User: The target is a RelE/ParE family toxin of a type II toxin-antitoxin system from Verrucomicrobiota, and the binder is a nanobody.

Target: MSRTLLYHSAIQREIRGILNYYEDISEQLADDFWDELTSAFDYARRFPFLHHFDPSGRRRCNLKRFPYHFLFLVTDLEIKVTVVRHNSRNPDYGALRR

Starting binder: QVQLQESGGGLVQAGDSLRLSCAASGRTGYLLSMGWFRQAPGKEREFVAASGRGTYYADSVKGRFTISRNNAKNTVYLQMNSLKPEDTAVYYCVAGILVIDLRARLLDGYDYWGQGTQVTVSS

This is the structural model for those sequences.
């Protein structure tokens, strides 16, 4: 079954900030980050229950190449990404978003 | 950087049609949504239409305006039919990363803005 992939309203600003950061280093790094992130979103949508839980109780997907992860909620019909943050970010940041 | 270039604005009479175009150039691979806002003299910018994961229209233009998109050219179009004097405004092309349904009508949902093109509809 295919769940709908949804995003909290803050996700756009979080991704924009990260892309701007990598663009300042190199355009290729920004492209690589975007490709990995969007692939990881799709993987989480397709196989949500293969993802471990963050201490907040949300499902978590760690990126491989980049020091970022996202948290998400799963329902019968939807996967909702609620935060994209750096691995070193305060673990309370965005953790309770619905 | 992304640049947006509008074209197609002008002076027309009420009842006429006009087609706006907006081409995105630069690093366009992140752009998932494109659309249009407008600003009449003395008023705030207002949403007109957007094309992203869905298609959205302001109530004031539904049935008269049609947004369409050529993704291969990173170009969005606004076909404006049955134009009224109230449609007079500067029309801004907008584009954004991952603009969700709830934010598709909001100014802060879009990362990039064009220079604007004037549309003037006379009686």
């Amino acid at each position: 079954m295919s769940r709908t992939l949804l995003y909290h309203s803050a996700i756009q600003r979080e991704i924009r900030g990260i892309l701007n950061y990598y663009e300042d280093i190199s355009e290729q790094l920004a492209d690589d980050f975007w490709d990995e992130l969007t692939s990881a979103f799709d993987y989480a949508r397709r196989f949500p229950f293969l993802h471990h839980f963050d201490p907040s109780g949300r499902r978590r997907c760690n990126l491989k190449r980049f020091p970022y992860h996202f948290l998400f909620l799963v329902t019968d019909l939807e996967i909702k990404v609620t935060v994209v943050r750096h691995n070193s970010r305060n673990p309370d940041y965005g953790a309770l978003r619905r | 950087q992304v640049q947006l270039q509008e074209s197609g604005g002008g002076l027309v009479q009420a009842g006429d049609s006009l087609r706006l175009s907006c081409a995105a150039s630069g690093r366009t691979g992140y752009l998932l949504s494109m659309g249009w806002f407008r600003q009449a003299p003395g008023k705030e910018r207002e949403f007109v239409a957007a094309s992203g994961r869905g298609t959205y229209y302001a109530d004031s233009v539904k049935g008269r305006f049609t947004i369409s998109r050529n993704n291969a050219k990173n170009t969005v179009y606004l076909q404006m039919n049955s134009l009224k004097p109230e449609d007079t405004a500067v029309y801004y092309c907008v584009a954004g990363i991952l603009v969700i349904d709830l934010r598709a009508r909001l100014l802060d949902g879009y990362d990039y803005w064009g220079q604007g093109t004037q549309v003037t509809v006379s009686s």

How does it sit?

Advisor: Every structure here is modelled, and every verdict on binding is a prediction from that model, not a measurement. Numbering is sequential along each chain.

In the binder's CDR1, R27 forms salt bridges with the target's helical E23, E27 and D31. Binder Y30 lies against target L19, A30 and W34 and hydrogen-bonds to D31, while binder L32 and I97 also meet W34. In CDR3, L98 and I100 rest on the target's strand at Y7, and D111 pairs with target R16.

User: The first variant is R27N/G109N/D111Y. R27 and D111 make those salt bridges, and G109's backbone bonds to target Q12. How does recognition change?

Advisor: It is predicted to worsen, with no reliable pose. Losing charge pairing in both loops is a plausible cause. The starting design remains the parent.

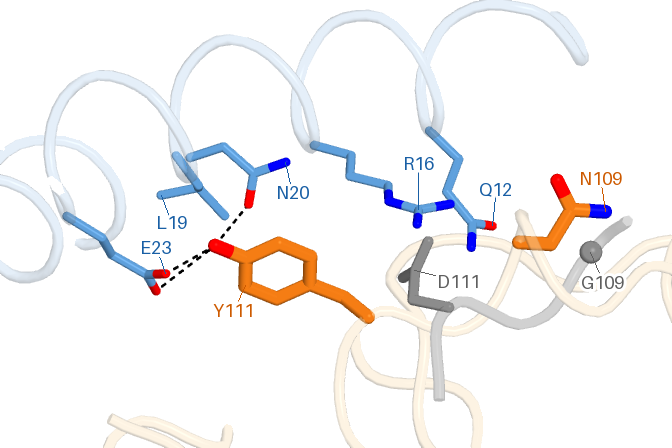
D111Y and G109N near target Q12 and R16, with old side chains gray, new ones orange and target residues blue. Only one of the repeated predictions is pictured each time, with dashes for its possible hydrogen bonds; the text counts only contacts that most of the models share.

User: Does G29Y/I100R/G109A make a better binder? G29 grazes target W34, I100 meets Y7 and S9, and G109 bonds to Q12.

Advisor: No, a worse one is predicted. The model cannot place it confidently, so contacts offer no explanation.

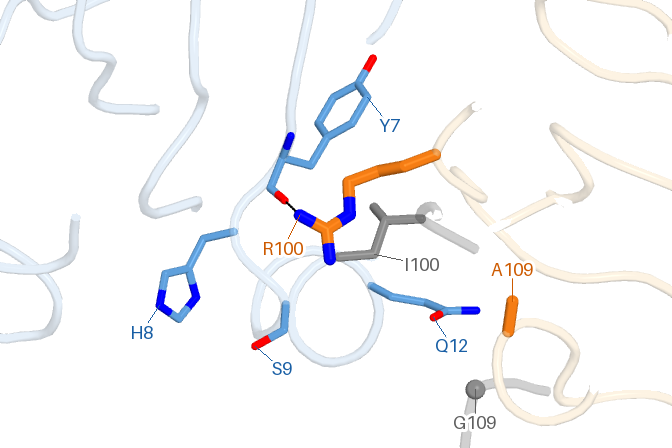
I100R and G109A near target Y7, S9 and Q12.

User: Predict the effect of R27P/Y30A/G109H on complex formation. R27 and Y30 hold the target helix around D31, and G109 holds Q12.

Advisor: It is predicted to be disfavoured, again without a dependable pose. Removing both CDR1's charge and its aromatic ring probably leaves too little grip.

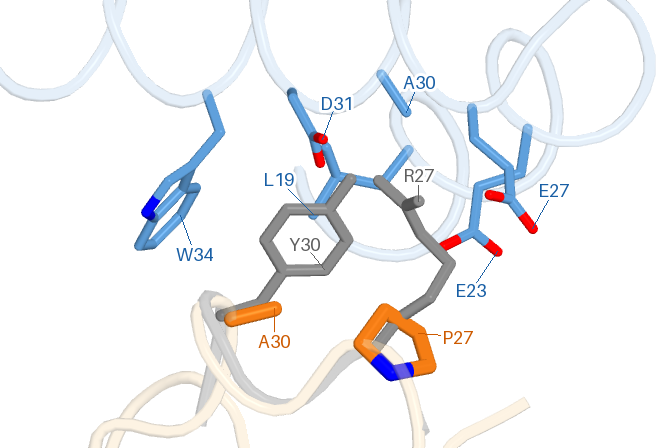
Y30A and R27P laid onto the parent's pose, near target E23, D31 and W34.

User: How does G29Y/L32Q/R53S/L102D alter recognition? G29 skims target W34, L32 rests on it, R53 brushes Y7, and L102 has no stable partner.

Advisor: Recognition is predicted to improve, making this the parent. Y29 spreads across target L19, E23, A30, D31 and W34 and hydrogen-bonds to E23, while binder Y30 gives up L19 and A30. Q32 keeps W34, and S53 and D102 add little. The ring may fill space that glycine left empty, but it cannot take sole credit: G29Y also appeared in a losing variant.

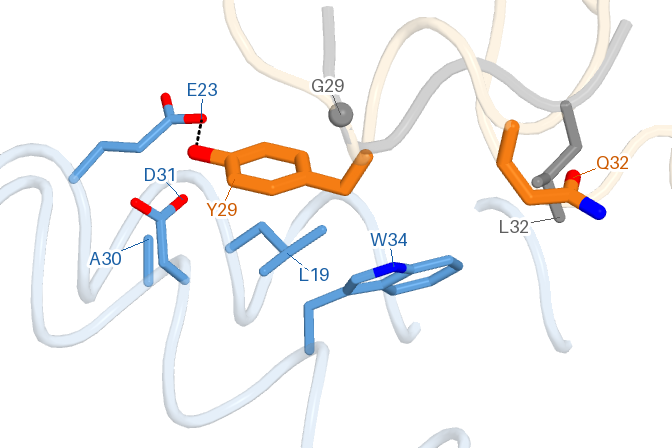
G29Y and L32Q near target L19, E23 and W34.

User: Does V99N/I100R/L107E improve the binder? V99 brushes target Q12, I100 lies against Y7 and S9, and L107 has no lasting contact.

Advisor: Yes, greatly, by prediction, and it becomes the parent. R100 lies along target Y7 and hydrogen-bonds to its backbone and to Q12. N99 grazes Y7, and E107 stays free. The pose shifts, with binder Y29 now bonding to target D35 instead of E23. Arginine's reach and hydrogen-bond donors seem to suit this strand, though I100R lost in different company.

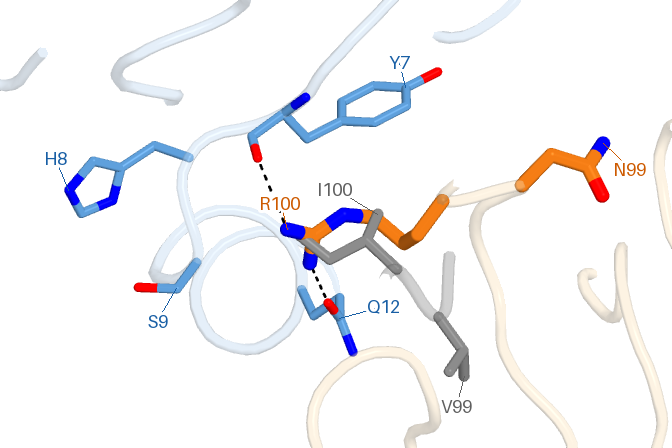
I100R and V99N near target Y7, S9 and Q12.

User: What does S33T/G54R/G109A do to complex formation? S33 and G54 have no stable partners, and G109 now only skims target Q12.

Advisor: It is predicted to be favoured, so these mutations carry forward. T33 and R54 find no partners and A109 still skims Q12, leaving the gain unexplained by contacts.

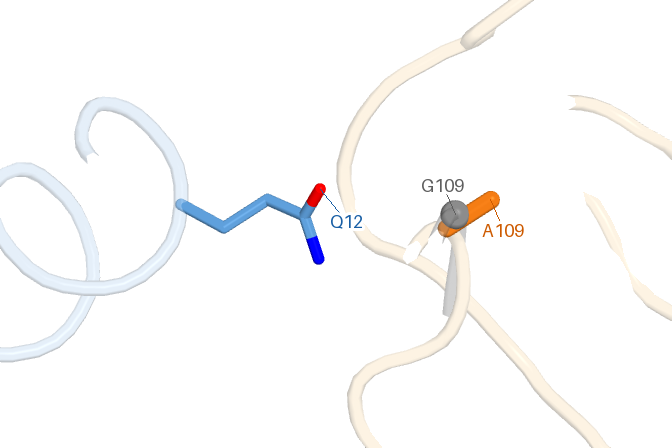
G109A near target Q12.

User: How does recognition respond to R27S/D108E/Y110S? R27 pairs with the target's acidic patch, D108's backbone bonds to Q12, and Y110 grazes Q12.

Advisor: It is predicted to worsen sharply. S27 reaches only target E23, E108 keeps the backbone bond, and S110 loses touch. The likeliest cost is the salt bridges, which a short, neutral serine cannot make.

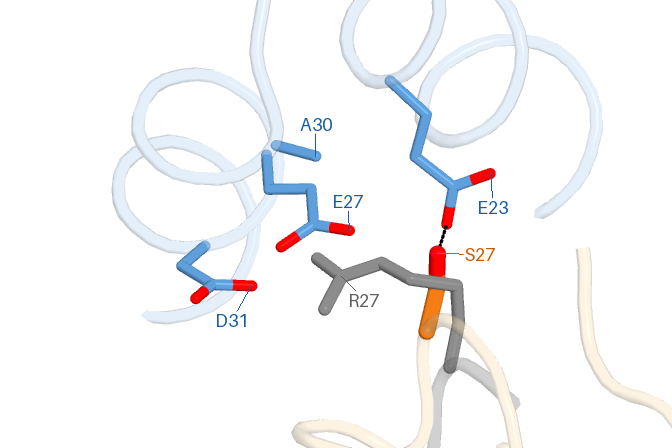
R27S near target E23, E27 and D31.

User: Is Y30F/D108N/Y110L a better binder? Y30 covers target L19, A30 and W34 and hydrogen-bonds to E23 and D31. D108 and Y110 meet Q12.

Advisor: No, a much worse one is predicted. F30 preserves the packing but, lacking a hydroxyl, loses the hydrogen bonds. L110 still grazes target Q12, while N108 and binder R100 lose their bonds to it. Polar losses in either loop could be responsible.

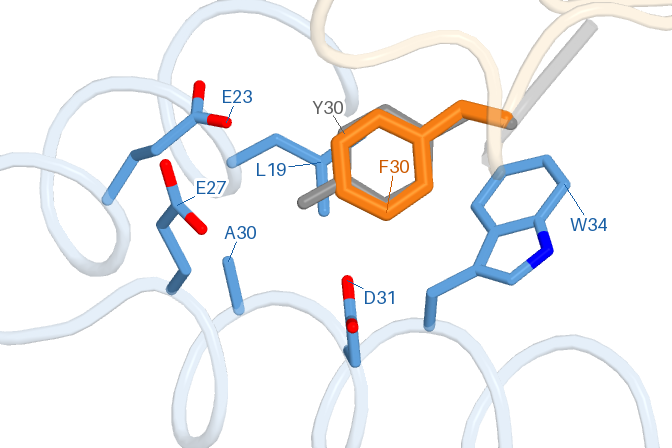
Y30F near target E23, D31 and W34.

User: Predict complex formation for Y29G/R100I/A109G. Y29 meets target D31, W34 and D35, R100 bonds to Y7 and Q12, and A109 skims Q12.

Advisor: These reversions are predicted to disfavour it. G29 hardly reaches target W34, and I100 merely rests on Q12. G109 regains its Q12 bond and binder R103 takes over bonds to Y7 and Q12, which may cushion the loss.

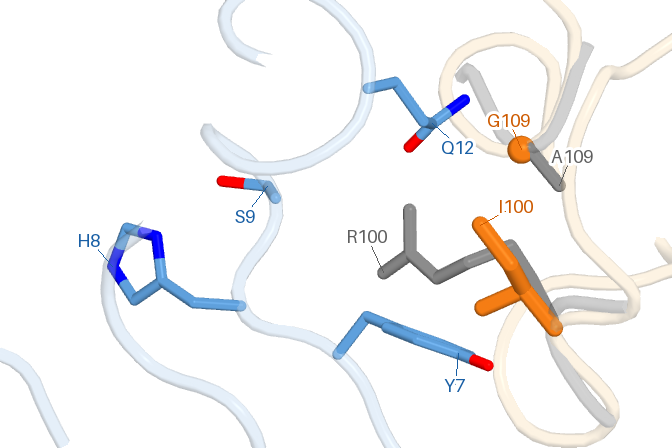
R100I and A109G near target Y7 and Q12.

User: How does Y29R/L98M/N99S alter recognition? Y29 spans target D31, W34 and D35, L98 nestles among Y7, I11, Q12 and I15, and N99 brushes L5 and Y7.

Advisor: A steep decline is predicted. R29 forms salt bridges with target D31 and D35 but leaves W34, and binder Y30 loses its E23 bond. M98 keeps leucine's partners, and S99 grazes Y7. Charge pairing apparently does not replace ring packing, though the other mutations may contribute.

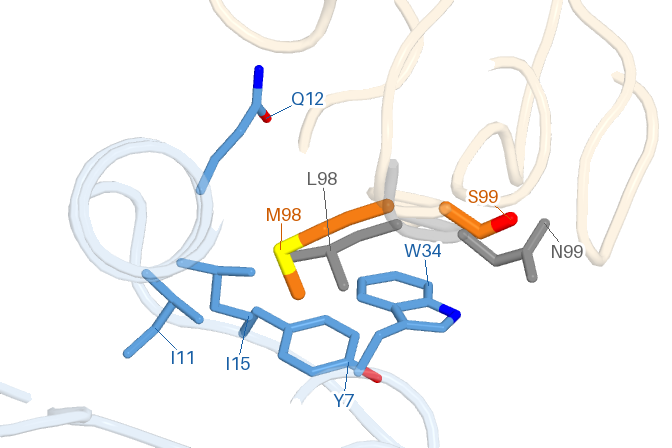
L98M and N99S near target Y7, I11 and I15.

User: Does Y29E/Y30L/D102E make it better? Both tyrosines lie against target D31 and W34, and D102 now touches L6.

Advisor: No, it is predicted to be far worse. E29 sits near target D31, where like charges probably repel. L30 retains only W34, and E102 loses L6.

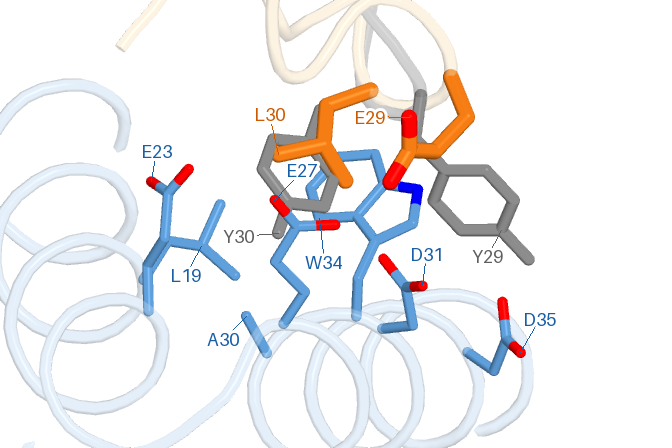
Y30L and Y29E near target D31, W34 and D35.

User: What happens to complex formation with Y29H/N99Y/Y110I/Y112W? Y29 meets target D31, W34 and D35, while N99, Y110 and Y112 brush the strand, Q12 and R16 respectively.

Advisor: It is predicted to be strongly disfavoured. H29 keeps most of tyrosine's contacts, including the bond to target D35. Y99 and I110 remain marginal, W112 loses touch, and binder R100 leaves target Y7. A disturbed CDR3 may be the larger problem.

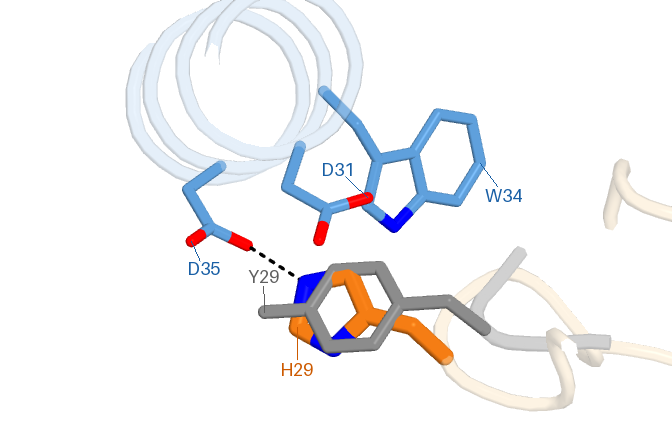
Y29H near target D31, W34 and D35.

User: How does Y29L/N99D/R100M/R105G affect recognition? Y29 bonds to target D35, R100 bonds to Y7 and Q12, N99 skims the strand, and R105 is unengaged.

Advisor: It is predicted to deteriorate badly. L29 still lies against target D31 and W34, and M100 against Y7, but neither hydrogen-bonds. D99 and G105 add little. Nonpolar bulk alone seems insufficient here.

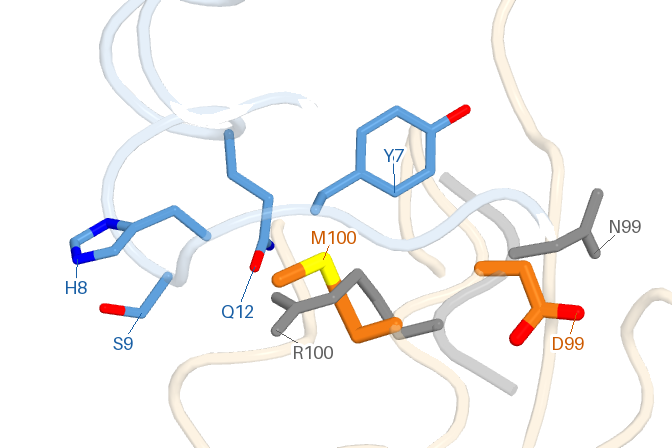
R100M and N99D near target Y7 and Q12.

User: Is R27E/Q32E/Y112G an improvement? R27 pairs with target E23, E27 and D31, Q32 rests on W34, and Y112 grazes R16.

Advisor: No, the predicted binder is far worse, with no trustworthy pose. Bringing negative charge to an acidic helix probably turns attraction into repulsion.

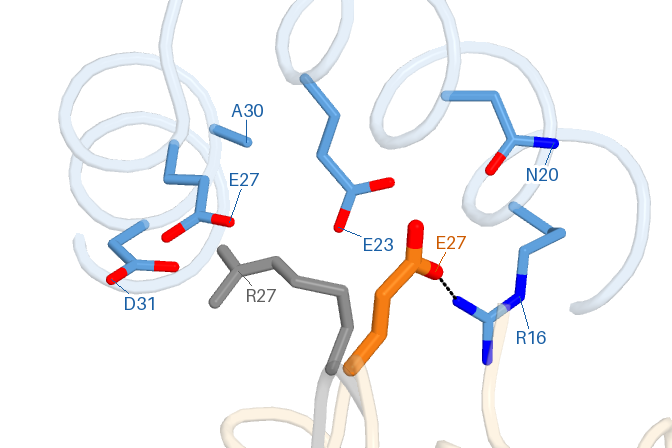
R27E near target E23, E27 and D31.

User: Predict complex formation for R27A/Y29L/Y30L. The old residues cover the target helix from L19 to D35.

Advisor: It is predicted to be heavily disfavoured, and the model finds no convincing placement. The replacements offer neither salt bridges nor side-chain hydrogen bonds, which likely undoes CDR1's hold.

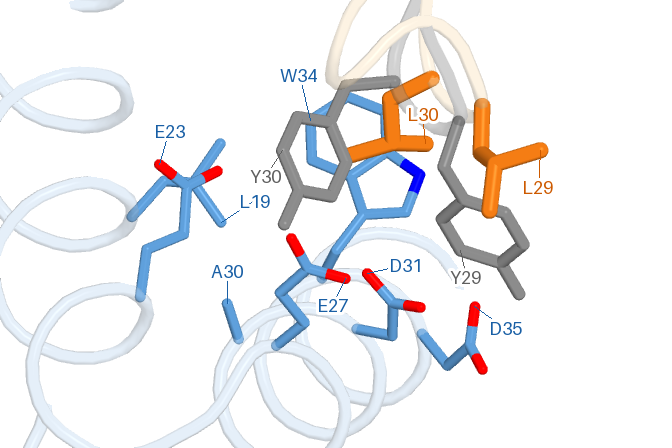
Y30L and Y29L laid onto the parent's pose, near target D31, W34 and D35.

User: How does recognition fare with Y29D/R100K/Y110I? Y29 bonds to target D35, R100 holds Y7 and Q12, and Y110 brushes Q12.

Advisor: It is predicted to fall sharply, and the pose is uncertain. D29 may be repelled by target D31 and D35, so lysine at 100 cannot be judged separately.

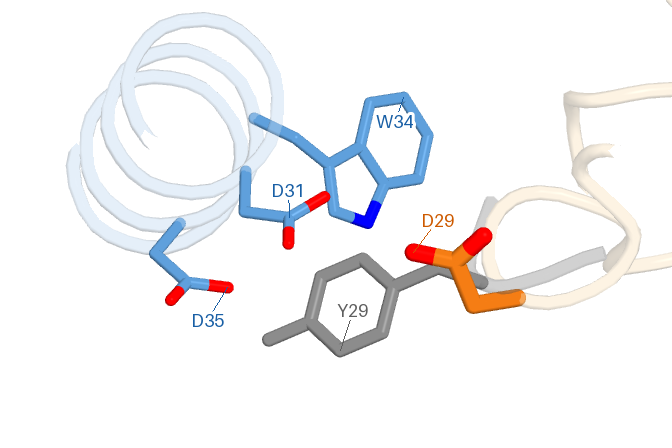
Y29D near target D31, W34 and D35.

User: Does L98Y/D102N/Y110Q give a better binder? L98 sits among target Y7, I11, Q12 and I15, D102 touches L6, and Y110 skims Q12.

Advisor: No, a much worse one is expected. Y98 leaves target Q12 and reaches W34 and F41, while N102 and Q110 keep the old partners. Binder Y29 loses its packing against target D31 and D35, suggesting that the larger ring unsettles CDR1.

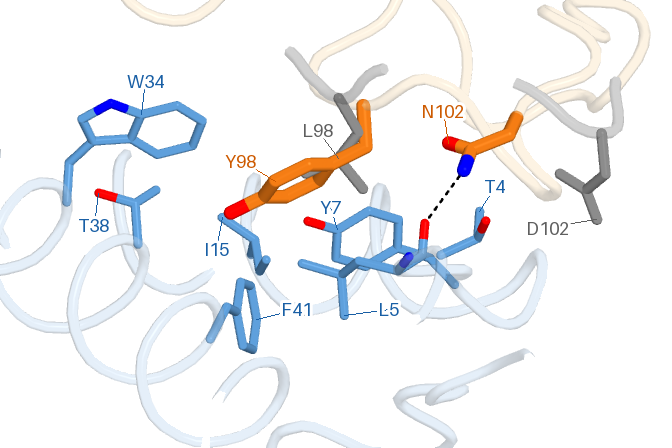
L98Y and D102N near target Y7, W34 and F41.

User: What does Q32K/R100T/D102A mean for complex formation? Q32 rests on target W34, R100 bonds to Y7 and Q12, and D102 meets L6.

Advisor: It is predicted to be strongly disfavoured. K32 keeps target W34, but T100 and A102 have no stable contacts. These short side chains probably cannot reach the strand.

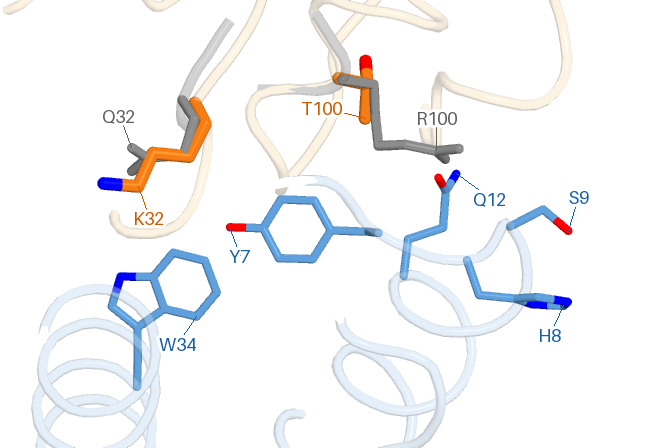
R100T and Q32K near target Y7, Q12 and W34.

User: Which design is best overall, and what does this target want?

Advisor: The best combines G29Y/L32Q/R53S/L102D, V99N/I100R/L107E and S33T/G54R/G109A. It has a confidently modelled interface and is predicted to bind far better than the start.

Final binder: QVQLQESGGGLVQAGDSLRLSCAASGRTYYLQTMGWFRQAPGKEREFVAASGSRTYYADSVKGRFTISRNNAKNTVYLQMNSLKPEDTAVYYCVAGILNRDDRARLEDAYDYWGQGTQVTVSS

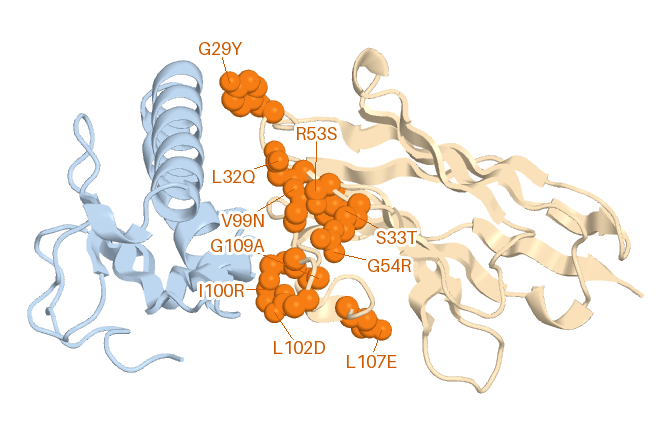
The final complex, with the target pale blue, the binder pale orange and side chains that differ from the start as orange spheres.

In CDR1, the predictions favour a long, positive side chain at 27 facing target E23, E27 and D31. They favour tyrosines at 29 and 30, whose rings cover target W34 while they hydrogen-bond to the surrounding acids.

In CDR3, they favour leucine at 98 against target Y7, I11 and I15, arginine at 100 bonding to Y7's backbone and Q12, and aspartate at 111 pairing with target R16. Binder Q32, I97, D102 and D108 add supporting contacts.

They argue against acids at binder positions 27 and 29, losing the tyrosines' rings or hydroxyls, extra bulk at 98, and short or nonpolar side chains at 100. Since every variant combines mutations, each preference remains an inference.